# Substitutions in a nanobody against the antirestriction protein ArdA

The starting design was a 115-residue nanobody (VHH) that found no well-defined position on its target, the antirestriction protein ArdA from Bacillota. All structures here were modelled, and every effect on binding is a prediction rather than a measurement.

Target sequence: MQTNTIFSVFVENLSELNEGNMVGCWVEFPCDYDEWKEVLAKIGNPEEIIITDTENYTELESLPINQYSSYSDIQEIAEYIEYLQDDQYKEDLFTAVYNSVASNFEEAKEAVEEERYTLMQGYTMAEYSEMLAKECYTIPDELAPYIDWEGYADNLRVSGYTETEKGVLIEEY

Starting design: QLQLVESGGGLVQAGGSMRLSCAASRNIRNRIVGWHRQAPGKQRELVAKIAGDETKYADSVKGRFTISRDNTKNTVYLQMNSLKVEDTAVYYCAAGFFPSTTEYWGQGTQVTVSS

Predicted complex (target, then binder):
């Protein structure tokens, strides 16, 4: 069975680190609790751990993991990202929200689950704004090359439209 | 899920006026909202649409119908003046983000124009 690694973290024994020793290992997430217990045993069954590095295999610009993150916090993050992989639209939507408008991972999660945004996948702002205008107006072919589409797109940006690498993100709140 | 509820329909004499309302369950400021109508035995047709402040009308209603939006009430209106018997139809409100301008539909409201 192939594992699906979302990211990896480097877990160290904090007591050893305080004594100047690096006693730790890389852990692939999601990581079930039995695997986690084996990790802890390998690094001396510490009373406290510290996260000192990560490897991010996702399109998210950052992972919401810090040196104090617990196993359960890290596992929840990994499991949510894995869950998104079942639905390409939802994965792209979360990525767009998290990388552009959300203040943190939990807000991005809430925004997606509460349907506070819609993603028009694969569009640039320029493409989307021009197509939207053509839906609303009849534009003579001879005038179309003179329209300032970037200016029209700027108006959309102040109205709750955001260009992302996944497409145009639109507010519904 | 977005819910749309039309109201304001009924019976009116030719030459009269009527205003339809489409109340939305959530903010629709960024959606394209359209009024469509379907007369008996006919295909459903777009009558008017609004995106932001930008409007478009079918030729058959230009100058007589006005679409407008009140974003504070999440409501879109269709003011219908100089009504003709030919305007008799079930009127539907629809909303969506381009390219899906008709993602959600209301139940419709009957407008009957008598001679």

Residues are numbered sequentially along each chain, without an antibody numbering scheme.

## 1. R26->Y/E54->W

R26->Y/E54->W in the binder was expected to lower affinity for the target. Aromatic rings replaced a positive charge in CDR1 and a negative charge in CDR2. Neither design could be placed reliably on ArdA, so no contacts explained the decline. The start remained the running best.

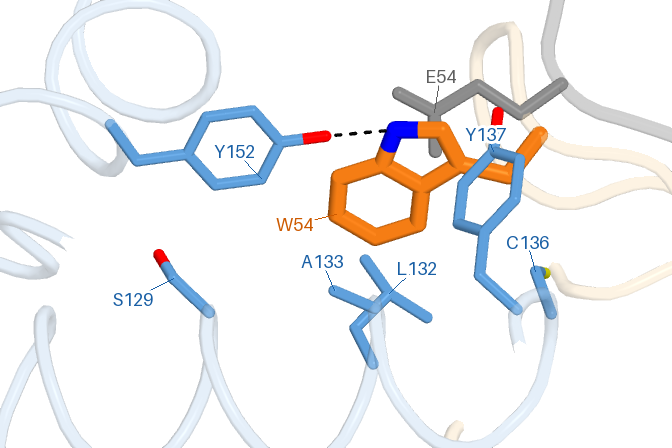
Binder substitution E54->W, with the old side chain gray, the new one orange, and target residues including C136, Y137 and Y152 blue. Each close-up shows one of several predicted models, with close polar atoms joined by dashes; only those that persist from model to model count as bonds in the text.

## 2. N27->Q/K56->G

The N27->Q/K56->G variant was predicted to bind worse than the start. It lengthened an amide side chain in CDR1 and exchanged a CDR2 lysine for flexible glycine. Its placement was still uncertain, leaving the cause unknown, and neither substitution was kept.

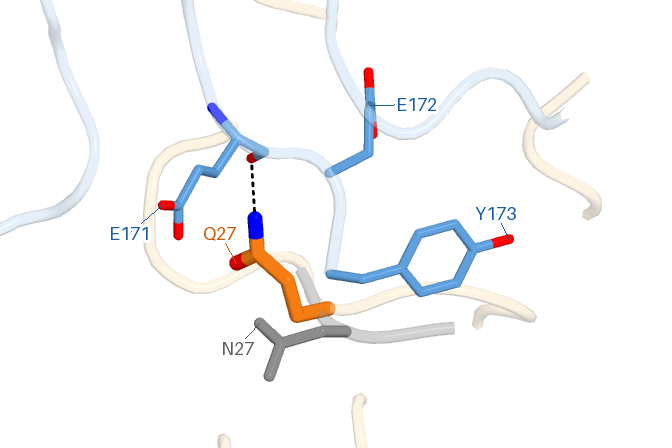
Binder substitution N27->Q beside target E171, E172 and Y173.

## 3. G96->Y

The predicted affinity conferred by G96->Y far exceeded that of the running best. The binder now took a defined position, yet the new CDR3 tyrosine made no consistent contact with ArdA, so direct contacts did not explain the gain. Replacing glycine may have restricted the loop to a shape that suited the target. This variant became the running best.

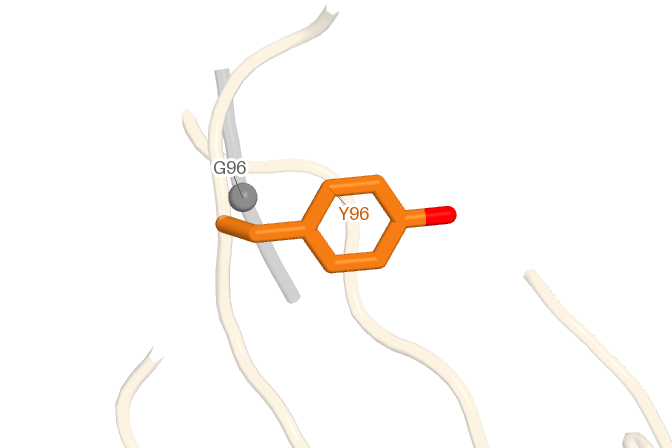
Binder substitution G96->Y, with no target residue near enough to draw.

## 4. N30->L

N30->L weakened predicted binding. In CDR1, the asparagine had hydrogen-bonded to the backbone of target S159 and E171 and rested against Y161 and I170. Leucine lay against target G160, Y161, I170 and E171, but its side chain could form no hydrogen bonds. In this sequence background, the added packing apparently did not repay their loss, and N30 stayed.

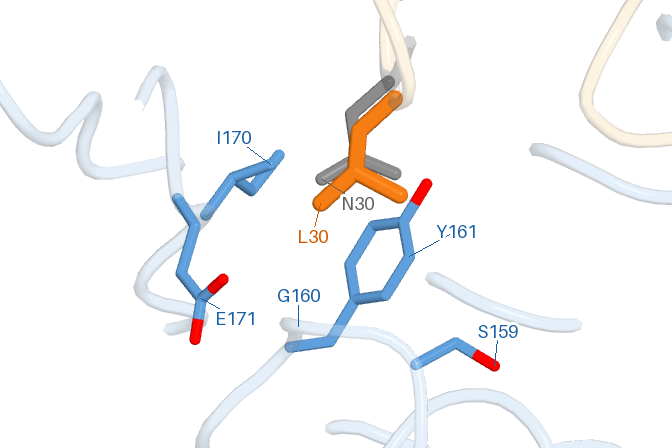
Binder substitution N30->L among target S159, G160, Y161, I170 and E171.

## 5. Y104->D

Y104->D in the binder was expected to leave affinity about intact. Neither side chain at this CDR3 position held a lasting contact with ArdA, which was consistent with a ring giving way to a carboxylate at little cost. The running best kept Y104.

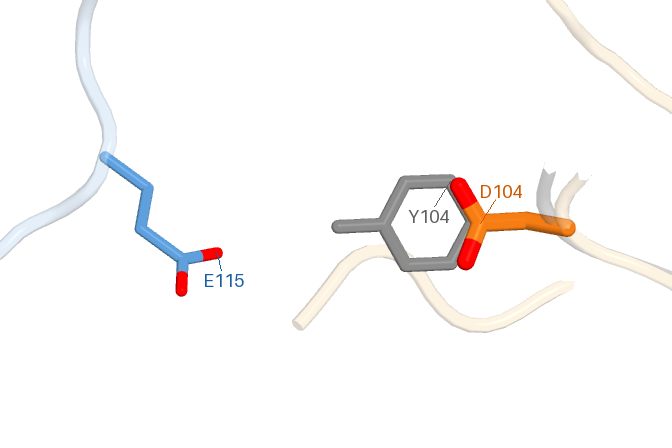
Binder substitution Y104->D, shown with target E115.

## 6. R26->E/D53->S

The R26->E/D53->S variant was predicted to bind far worse, and was dropped. Binder R26 in CDR1 had formed salt bridges with target E115 and E172 and a hydrogen bond to the E115 backbone, whereas binder D53 in CDR2 had only grazed target Y137. The variant had no reliable placement. Repulsion between the new glutamate and the two target glutamates was a plausible cause, although the substitutions were not tested separately.

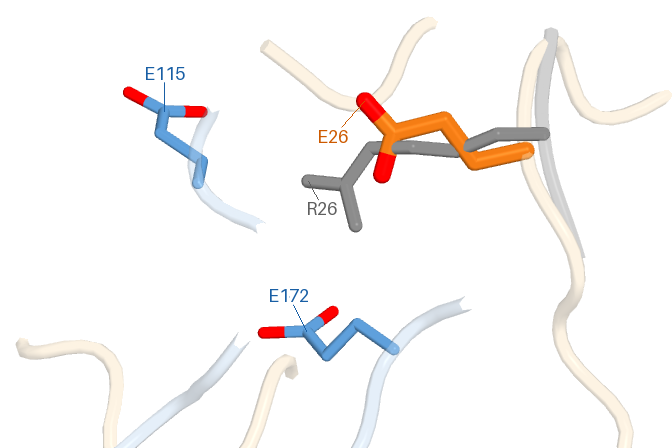
Binder substitution R26->E near target E115 and E172, with the variant laid onto the earlier design's pose.

## 7. Y104->N

The computed affinity conferred by Y104->N trailed that of the running best by a wide margin. With a small neutral amide at this CDR3 position, the binder lost its defined placement. Contacts did not account for this, since the tyrosine had no persistent target partner and the similarly sized aspartate had been tolerated. Y104 was again retained.

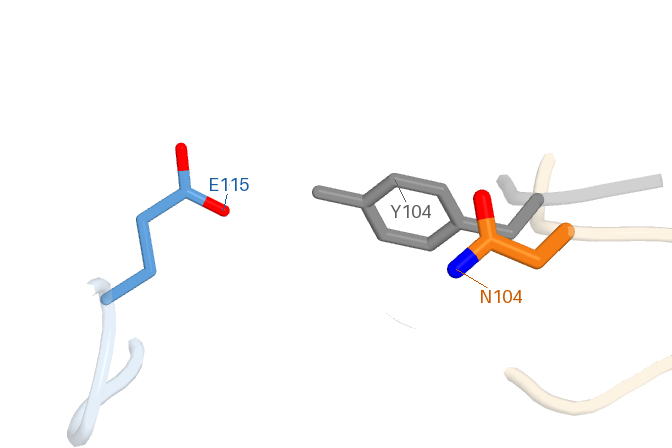
Binder substitution Y104->N, shown with target E115.

## 8. E54->L

E54->L greatly weakened modelled binding. The CDR2 glutamate had lain against target C136 and Y137, where a helix gave way to a loop; with leucine, no dependable complex emerged. Leucine could in principle have supplied packing too, so the result suggested that this position needed glutamate's polar tip or its shape. E54 stayed.

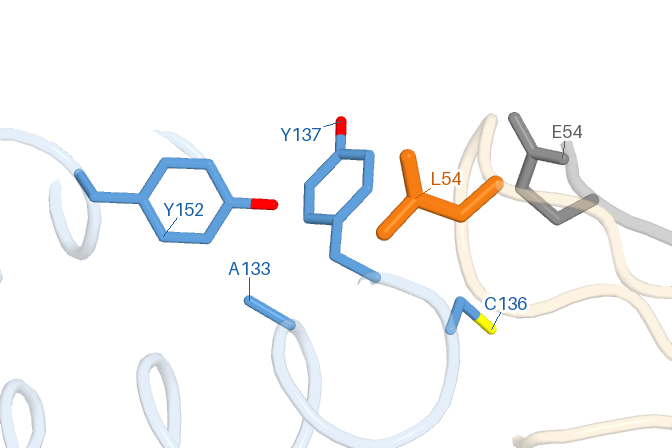
Binder substitution E54->L beside target A133, C136, Y137 and Y152.

## 9. F97->Y/F98->Y

F97->Y/F98->Y in the binder was expected to reduce affinity. Both CDR3 residues kept their target partners: position 97 sat against T118, M120, I170 and E172, while position 98 touched M131 and E135 and hydrogen-bonded through its backbone to Y128. Binder Y97 even added a hydrogen bond to target E172, so the contacts offered no clear explanation. Partly burying the hydroxyls may have cost more than that bond returned. The pair was not kept.

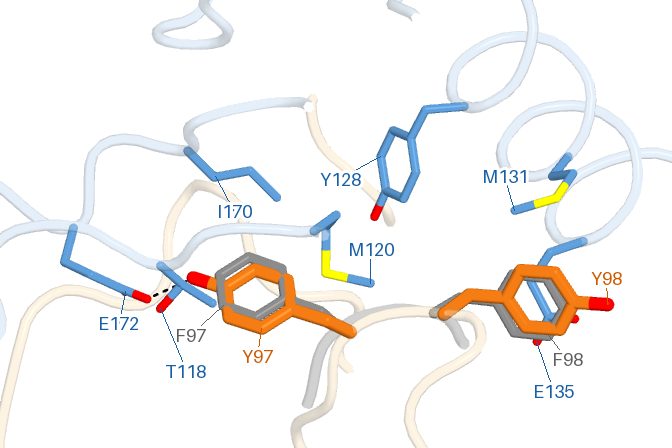
Binder substitutions F97->Y/F98->Y with target residues including M120, M131, I170 and E172.

## 10. E54->L/F97->R

The E54->L/F97->R variant was predicted to bind far worse, and the running best stood. Binder E54 had touched target C136 and Y137, and binder F97 had covered target T118, M120, I170 and E172; the variant could not be positioned with confidence. Arginine may have suited the methionine and isoleucine poorly, but E54->L alone had already caused a large predicted loss, so arginine's share was unknown.

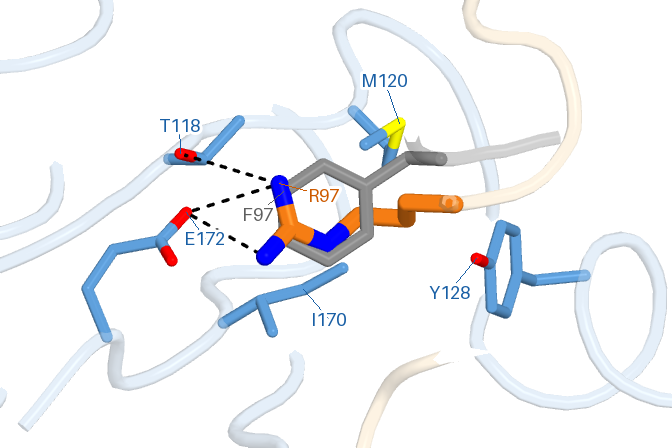
Binder substitution F97->R with target T118, M120, Y128, I170 and E172.

## 11. R26->P/F97->M

The predicted affinity conferred by R26->P/F97->M fell far short of the running best's, and the binder's position became uncertain. Proline could not reproduce the CDR1 arginine's salt bridges to target E115 and E172. Methionine remained hydrophobic but lacked the flat ring that CDR3 had laid against target M120 and I170. Either change could have been responsible, and neither was carried forward.

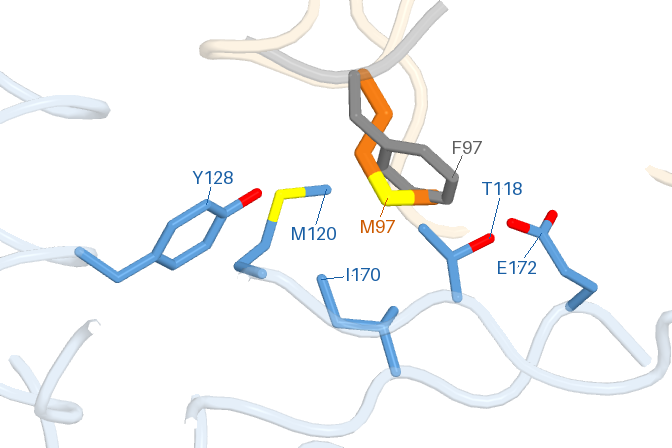
Binder substitution F97->M with target T118, M120, Y128, I170 and E172.

## 12. F98->V

F98->V improved predicted binding. This CDR3 residue kept its backbone hydrogen bond to target Y128 and its contact with E135, but shifted from M131 to L132 on the same helix. Elsewhere, binder I32 and K49 came to rest against target E135, while binder A51 lost contact with target C136. The smaller side chain may have let neighbouring residues fit more closely around the helix. V98 joined Y96 in the running best.

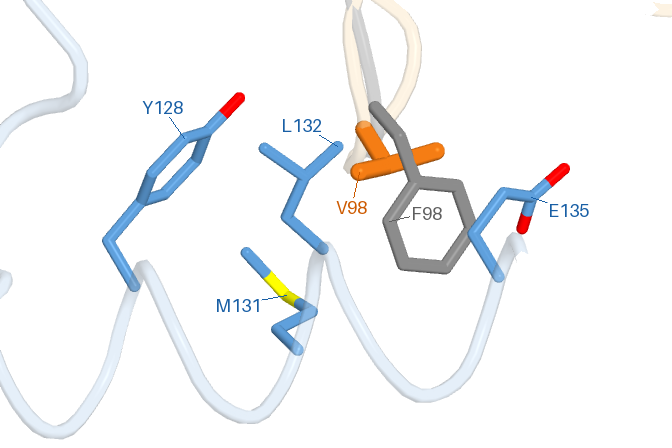
Binder substitution F98->V beside target Y128, M131, L132 and E135.

## 13. N30->L/I32->V

N30->L/I32->V in the binder was expected to raise affinity, and both CDR1 substitutions were kept. Position 30 gave up its hydrogen bonds to target S159 and E171, and its backbone bond moved from Y161 to Y128. The leucine nestled among target Y128, V158, Y161 and I170, a largely hydrophobic cluster. Binder V32 still touched target E135 but no longer reached L132.

Nearby, binder R26 gained packing and a hydrogen bond with target Y173, and binder N27 formed a backbone-to-backbone bond with target E172. Hydrogen bonds from binder R29 to target Y173 and from binder V98 to target Y128 disappeared. Since N30->L alone had fared worse earlier, the leucine's fit probably depended on V32, V98 or both.

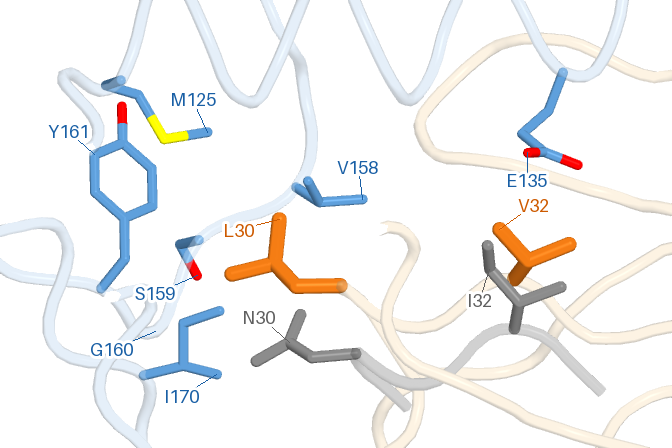
Binder substitutions N30->L/I32->V with target residues including E135, V158, Y161 and I170.

## 14. N27->T/V32->L

The N27->T/V32->L variant was predicted to bind worse, and was set aside. In CDR1, threonine preserved the backbone bond and packing with target E172 but lost asparagine's hydrogen bond to the Y173 backbone. Leucine touched target E135 as valine had, yet binder Y96 lost its hydrogen bond and packing there, and binder R29 stopped packing against target S159. The larger leucine may have crowded Y96, though its effect could not be separated from threonine's.

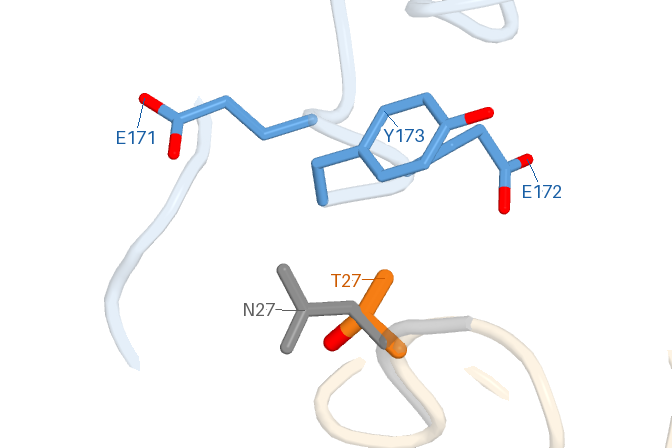
Binder substitution N27->T beside target E171, E172 and Y173.

## 15. R29->I/P99->G

The modelled affinity conferred by R29->I/P99->G lagged far behind that of the running best. In CDR1, R29 had formed a salt bridge with target E171, lain along V158 and S159, and hydrogen-bonded to the S159 backbone; isoleucine held no lasting contact. In CDR3, P99 had fitted against target M120, Y123 and M131, whereas glycine merely brushed the methionines.

Binder R26 and N27 also let go of target E172, although binder L30 reached target G160 and binder V98 regained its bond to target Y128. Lost charge pairing and a looser CDR3 may both have contributed. Neither substitution was kept.

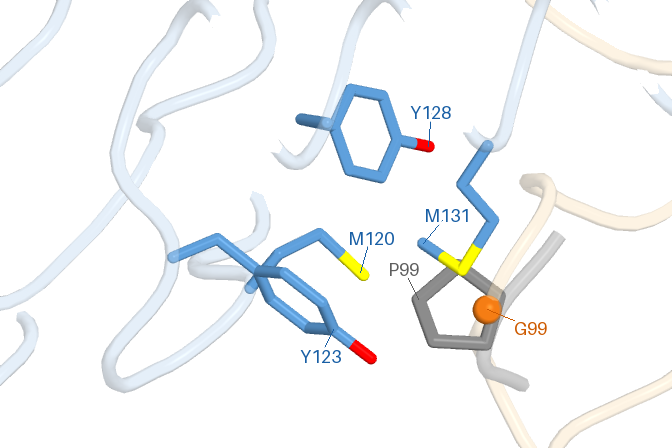
Binder substitution P99->G with target M120, Y123, Y128 and M131.

## The final design and what ArdA wants from a binder

The best design overall was variant 13, carrying N30->L/I32->V/G96->Y/F98->V. It was predicted to bind far better than the start, with a confidently modelled interface.

Final design: QLQLVESGGGLVQAGGSMRLSCAASRNIRLRVVGWHRQAPGKQRELVAKIAGDETKYADSVKGRFTISRDNTKNTVYLQMNSLKVEDTAVYYCAAYFVPSTTEYWGQGTQVTVSS

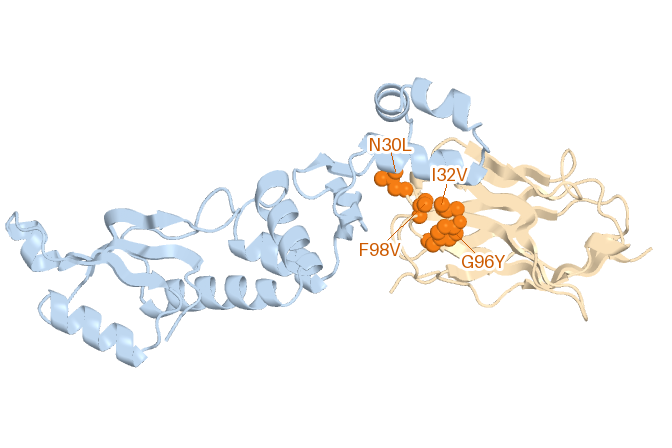
The whole final complex, with the target pale blue, the binder pale orange, and side chains that differ from the start as orange spheres.

The predictions favored hydrophobic contacts bordered by charged and polar ones. Binder L30 occupied the cluster around target Y128 and Y161, F97 covered target T118, M120 and I170, and the compact V98 and P99 met the helix around target M131. Tyrosine at binder position 96 gave the only large predicted gain, perhaps by shaping CDR3, and in the final design it hydrogen-bonded to target E135.

The target's acidic residues were matched by positive charges: binder R26, R29, R31 and K49 paired with target E115, E171, E172 and E135, respectively, although R31 and K49 were never varied. Binder N27 hydrogen-bonded to the backbone of the target's C-terminal residues. Binder E54 bonded to target Y137 and Y152, supporting a polar side chain there.

The predictions argued against leucine at binder position 54, asparagine at 104 and paired tyrosines at 97 and 98. They also disfavored every variant that replaced R26, N27, R29, F97 or P99, though each of those changes came with a second substitution. Leucine at 30 was favored only alongside valines at 32 and 98, so the predictions supported keeping those three together.